# Substitutions in a minibinder against a STAS domain-containing protein

The target is a STAS domain-containing protein from Piscirickettsiaceae.

Target sequence: MSSTITLNDSLIINQIEQQFSQLGAQFNEAETDILLDGEAVDTIDTSGLQCLLMLIQNAIAQGKSVSWLNASETLKTSAEKLGLNQALQLS

Starting binder sequence: PDLTISGFLQFLLENIEEIIENIEDLEIVRQIVREYQEWFRSAERAGDEEAAEKLRRIVEIIEEHLRRQ

Co-folded model of the target and the binder:
């Protein structure tokens, strides 16, 4: 069954500890298929993108699948700038 | 488990070189190092010696990459 995880509007260095802890719990509670909803993301920096990368890679390593329901233009543009589209499952 | 801030910083340390090697625009790499330098200073100010040390190592990796270009 799928679990939907909704991203906050900001994933930036100033909030990364709290955001990482909250998202980590949601990824751990998801059992099989994760659907990410990133429509709300309007501010993200390198720390936020790498946080997502770690969580996605960890979920895949546990045998879960990860895909996107939605991704904001800000999220997609930022991921492309770092060459992370494929690693983040955005392409 | 490893989904702690310390584990996250270790993940960054293990993966940062591969990420920056694939970035052609060096100004983007310079922006990344500035973000990590700021995080390093914040960790020092908070007295988080473990985070500061891992962040210092991340900054060194990025700076060495920039010197080789």
């Amino acid at each position: 069954m799928s679990s939907t995880i909704t991203l906050n509007d900001s994933l930036i260095i100033n909030q990364i500890e709290q955001q990482f802890s909250q998202l980590g719990a949601q990824f751990n509670e998801a059992e099989t298929d994760i659907l990410l909803d990133g429509e709300a993301v309007d501010t993200i920096d390198t720390s936020g993108l790498q946080c997502l990368l770690m969580l996605i890679q960890n979920a895949i390593a546990q045998g879960k699948s990860v895909s996107w329901l939605n991704a904001s233009e800000t999220l997609k543009t930022s991921a492309e700038k770092l060459g992370l589209n494929q690693a983040l499952q955005l392409s | 488990p490893d989904l702690t801030i310390s584990g996250f910083l270790q993940f960054l340390l293990e993966n940062i070189e591969e990420i920056i090697e694939n970035i052609e625009d060096l100004e983007i790499v310079r922006q990344i190092v500035r973000e990590y330098q700021e995080w390093f200073r914040s960790a020092e100010r908070a007295g988080d010696e473990e985070a500061a040390e891992k962040l210092r190592r991340i900054v060194e990796i990025i700076e060495e990459h920039l010197r080789r270009q």

All structures here are predicted, and every verdict on binding is computed from their interfaces rather than measured.

## F8W/E35S

F8W/E35S is predicted to bind much worse than the starting design, the first reference. In the reference, binder Phe8 sits among target Ile16, Phe20, Gln50, Cys51 and Met54, while binder Glu35 hydrogen-bonds to target Thr46. The mutant cannot be placed reliably on the target. Tryptophan may be too bulky for this largely hydrophobic site, but its effect cannot be separated from the serine's.

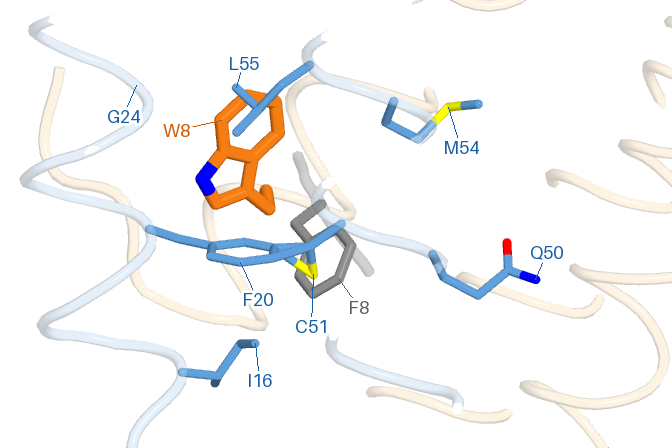
F8W beside target Ile16, Phe20, Cys51 and Met54, with the old side chain gray, the new one orange and target residues blue. These views use one predicted model apiece and draw its polar contacts as dashes; the text goes by what most predictions agree on, which may be fewer bonds.

## F8L/V33L/F40Y

Together, F8L/V33L/F40Y is predicted to be harmless, and the reference stays. Binder Leu8 keeps target Phe20, Cys51 and Met54 but gives up Ile16 and Gln50, while binder Tyr36 gains contact with target Thr46. Binder positions 33 and 40 have no consistent target partner before or after. Leucine seems to preserve enough hydrophobic packing.

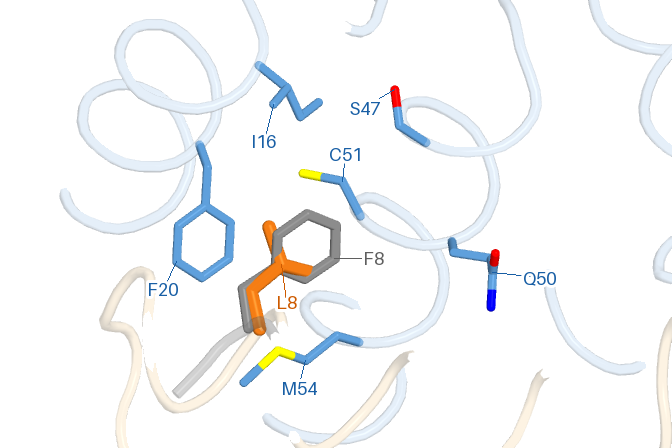
F8L among target Ile16, Phe20, Gln50, Cys51 and Met54.

## E35K

E35K is predicted to bind much better and becomes the reference. Glu35, on the binder's second helix, hydrogen-bonds to target Thr46 but lies close to the negative charge of target Asp45. Lys35 gives up those bonds and rests against target Ile13. Relief of charge repulsion is a plausible cause, although neighboring contacts also rearrange.

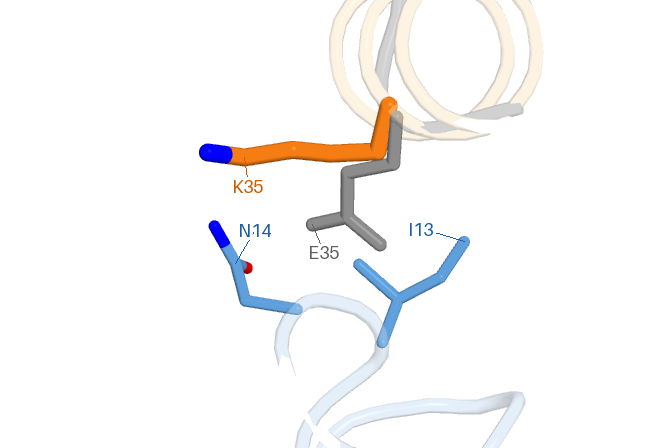
E35K near target Ile13 and Asn14, with the old binder overlaid on the new pose.

## K35E/S42L

K35E/S42L is predicted to be harmful and is dropped. Binder Glu35 recovers its bonds to target Thr46, along with its unfavorable proximity to Asp45. Binder Leu42 only grazes target Ile13 and Asn14, where serine has no lasting contact. The returning repulsion probably outweighs anything the leucine adds.

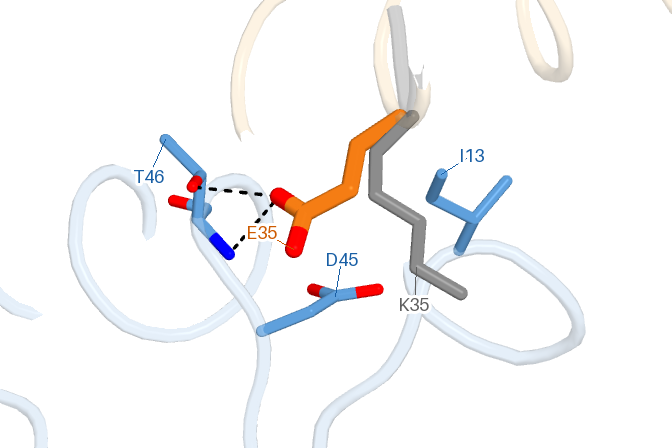
K35E near target Ile13, Asp45 and Thr46, with the old binder overlaid on the new pose.

## P1Y/L12T

The P1Y/L12T mutant is predicted to bind much worse. At the binder's N-terminus, proline skims target Asn58 and Gln62, whereas tyrosine lies against Met54. Binder Thr12 keeps leucine's contact with target Gln50 and adds a hydrogen bond, while binder Leu3 loses target Gly24. These modest changes do not readily explain so large a loss.

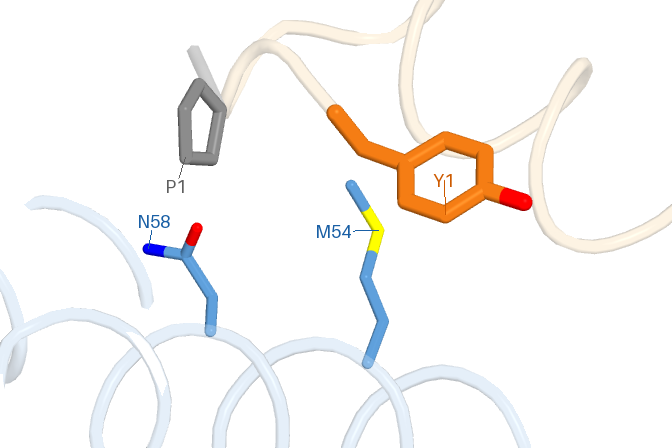
P1Y beside target Met54 and Asn58.

## G7A/K35E/W39Y

G7A/K35E/W39Y is predicted to be very helpful, and all three substitutions enter the reference. Binder Tyr39 retains tryptophan's packing against target Ile13 and Ile16, reaches Ser47 and hydrogen-bonds to Glu17. Binder Glu35 again bonds to target Thr46 and touches Asp45, while binder Ala7, like glycine, only brushes target Met54.

Tyrosine plausibly suits this site by offering a ring to the isoleucines and a hydroxyl to the carboxylate, but no mutant isolates it. The result also shows that glutamate at binder position 35 can be part of an improvement.

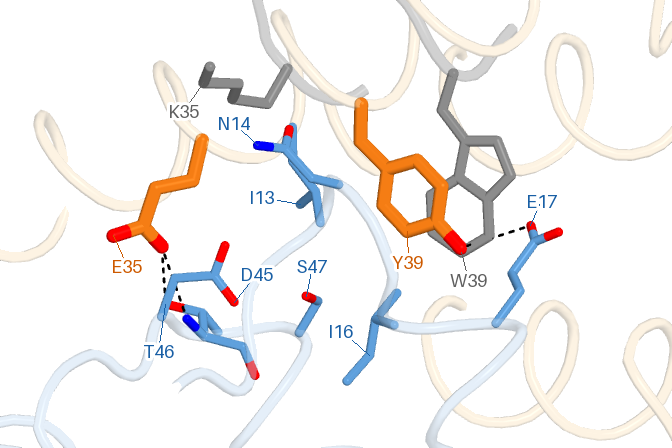
W39Y and K35E with target Ile13, Ile16, Glu17, Asp45, Thr46 and Ser47.

## N22G

N22G is predicted to be harmless and is not carried forward. Neither asparagine nor glycine at binder position 22 makes sustained contact with the target, which probably explains why the side chain is dispensable.

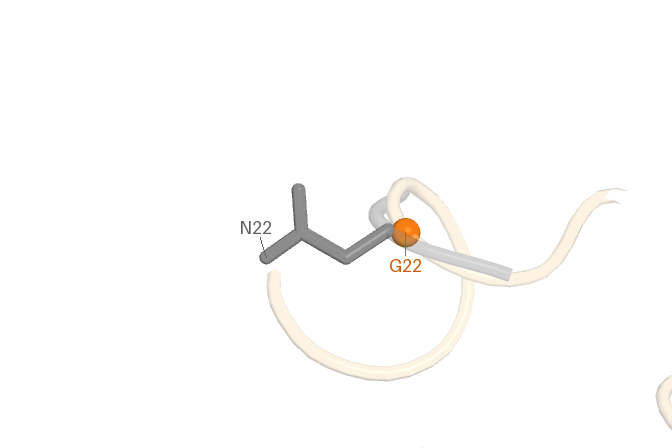
N22G, with no target residue near enough to draw.

## A7L

With A7L, the binder is predicted to bind about as well as the reference, which keeps alanine. Despite its length, binder Leu7 still only brushes target Met54, and binder Leu3 loses target Leu55. The extra hydrophobic bulk apparently finds nothing to fill.

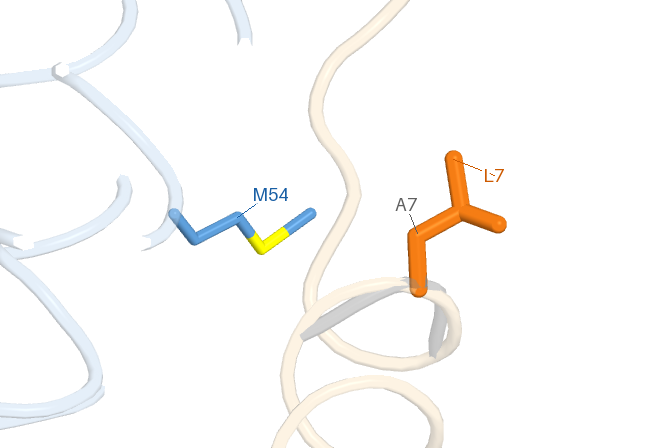
A7L beside target Met54.

## L3R/E35D

L3R/E35D is predicted to be very harmful. Leu3, in the binder's N-terminal loop, nestles against target Phe20, Gly24, Leu55 and Asn58; arginine holds none of them. Binder Asp35 keeps a hydrogen bond to target Thr46 but loses the one to its backbone. The binder shifts, and its Phe11 leaves target Gln50 and Leu53. A charge at a mostly nonpolar patch and a shortened acidic side chain may both contribute.

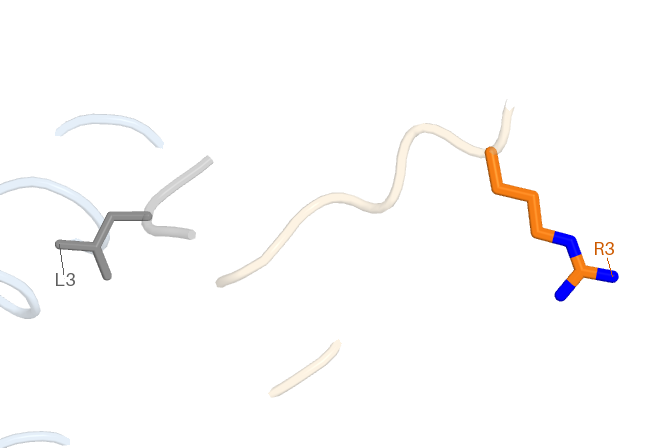
L3R, with the old binder overlaid on the new pose and no target residue near enough to draw.

## A7F/F8Y/L12N

The A7F/F8Y/L12N mutant is predicted to bind much worse. Binder Phe7 now packs against target Met54. Binder Tyr8 keeps phenylalanine's partners and bonds to the backbone of target Phe20 and Ser21, while binder Asn12 bonds to target Ser47 and Gln50. However, the binder moves, and its Leu3 loses target Phe20, Gly24 and Leu55. The new hydrogen bonds seem a poor trade for that packing, perhaps because polar groups must shed water to form them.

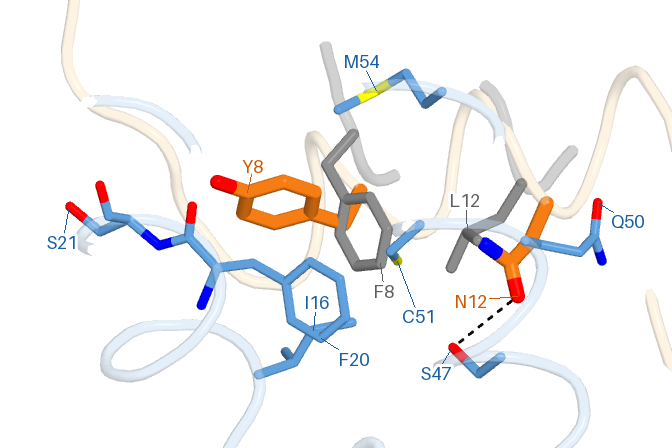
F8Y and L12N with target Ile16, Phe20, Ser21, Ser47, Gln50 and Met54.

## L3N/F11T/L12T

L3N/F11T/L12T is predicted to be strongly harmful. Binder Asn3 abandons the patch that leucine covers. Binder Phe11 spans target Gln50, Leu53, Met54 and Gln57, whereas threonine reaches only Met54. Binder Thr12 bonds to target Gln50, but binder Phe8 loses target Phe20. Stripping hydrophobic surface from the loop and first helix is the likely cause, with each substitution's share unknown.

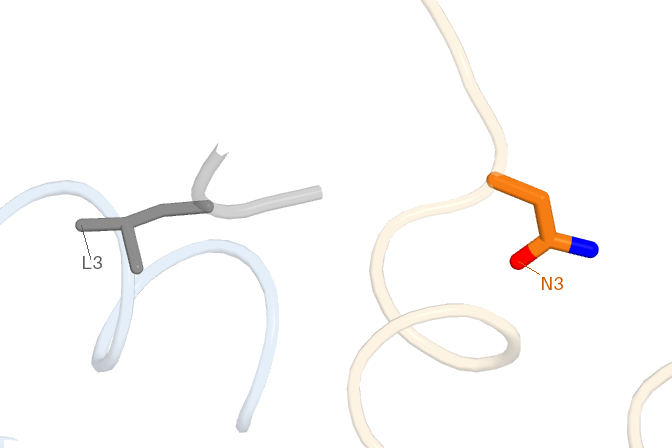
L3N, with the old binder overlaid on the new pose and no target residue within drawing range.

## P1L/L12R/Y39D

With P1L/L12R/Y39D, the design is predicted to bind much worse. Binder Asp39 keeps target Ile13 but loses Ile16, Ser47 and the hydrogen bond to Glu17. Binder Tyr36 also loses its packing against target Thr46 and Ser47. Binder Leu1 settles against target Asn58, and binder Arg12 still touches target Gln50, without leucine's backbone hydrogen bond. A short acid seems a poor replacement for a ring on a surface that is already acidic, though the arginine may also cost something.

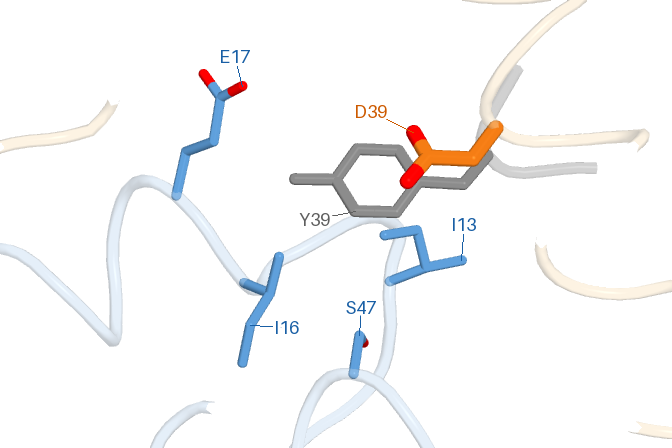
Y39D with target Ile13, Ile16, Glu17 and Ser47.

## L3E/I16L/Y39L

L3E/I16L/Y39L is predicted to be very harmful. The modelled complex is too uncertain to show new contacts. In the reference, the binder's own Ile16 only skims target Gln50, whereas its Leu3 and Tyr39 are well engaged. The charge at position 3 and the lost ring and hydroxyl at 39 are therefore the likelier causes.

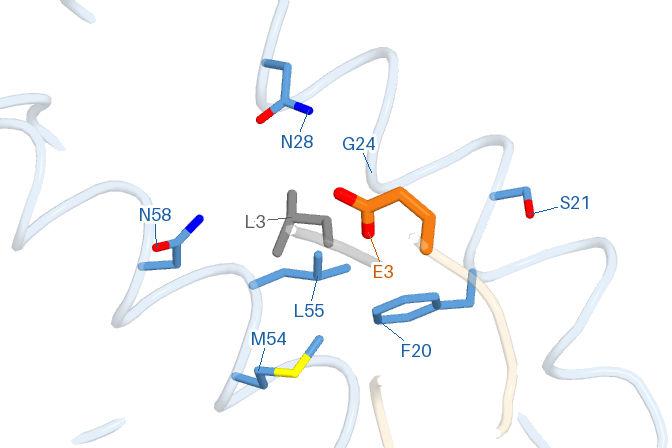
L3E with target Phe20, Gly24, Met54, Leu55 and Asn58.

## N15T/S42L

N15T/S42L is predicted to bind better and becomes the reference. Binder Thr15 hydrogen-bonds to target Gln50, which asparagine hardly reaches. Binder Leu42 replaces an unengaged serine and packs against target Ile13, extending the second helix's hydrophobic contact. Either could account for the gain, which comes despite binder Glu35 approaching the charge of target Asp45. S42L also appears in the harmful K35E/S42L pair, so a losing combination need not rule out its members.

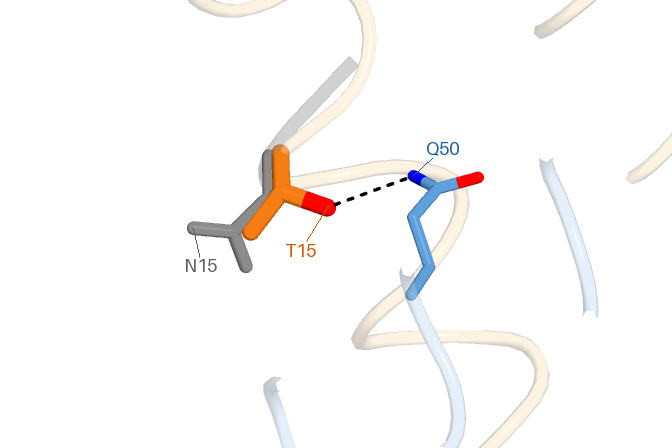
N15T beside target Gln50.

## L3V/F8I/I28V

The L3V/F8I/I28V mutant is predicted to bind much worse. Binder Val3 touches target Phe20 and Met54 but loses Gly24, Leu55 and Asn58. Binder Ile8 keeps only target Ile16 and Cys51, and binder Val28 loosens the contact with target Lys81. All three remain hydrophobic but are smaller, which suggests that reach and shape matter as well.

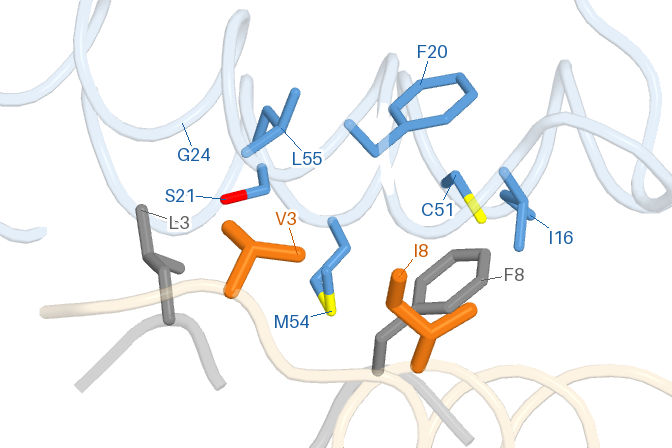
L3V and F8I with target Ile16, Phe20, Gly24, Cys51, Met54 and Leu55.

## I23M

I23M is predicted to be harmless, and the reference keeps isoleucine. Both side chains reach from a binder loop to target Leu82, so this contact appears to accept either hydrophobic shape.

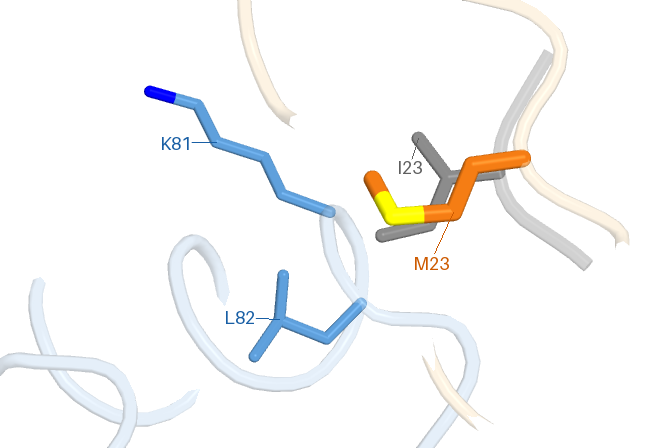
I23M beside target Lys81 and Leu82.

## G7A/N15T/W39Y/S42L and what the target favors

The best design overall comes from the N15T/S42L mutant and is predicted to bind much better than the start, with a confidently modelled interface. It carries G7A/N15T/W39Y/S42L, position 35 having returned to glutamate.

Final binder sequence: PDLTISAFLQFLLETIEEIIENIEDLEIVRQIVREYQEYFRLAERAGDEEAAEKLRRIVEIIEEHLRRQ

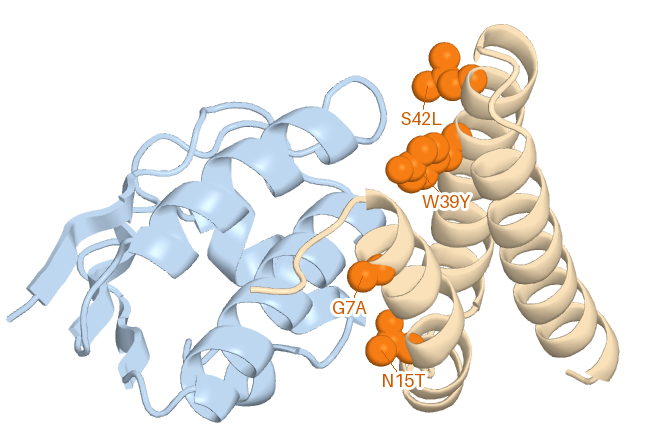
The final complex, with the target pale blue, the binder pale orange and side chains that differ from the start as orange spheres.

The predictions favor substantial hydrophobic side chains at binder positions 3, 8 and 11, covering the surface around target Phe20, Met54 and Leu55. They support leucine at 3 and phenylalanine at 8 and 11, with leucine tolerated at 8 in one combination. Every mutant replacing binder Leu3 or Leu12 is predicted to bind much worse, although each carries other substitutions. Binder Ile19, Ile23, Ile28 and Ile32 add packing around target Lys81, Leu82 and Leu84.

On the binder's second helix, the favored arrangement has Tyr39 spanning target Ile13, Ile16 and Glu17, with binder Leu42 alongside. Target Gln50 takes hydrogen bonds from binder Thr15, Tyr36 and the Leu12 backbone. Binder position 35 needs judging in context: lysine is strongly preferred in the starting design, yet the best design has glutamate bonded to target Thr46, and lysine is untested alongside Tyr39.

The predictions disfavor combinations that put charged, polar or smaller residues at binder position 3, tryptophan, tyrosine or isoleucine at 8, threonine at 11, polar or charged residues at 12, or aspartate or leucine at 39. Added hydrogen bonds appear to help only when the hydrophobic packing survives.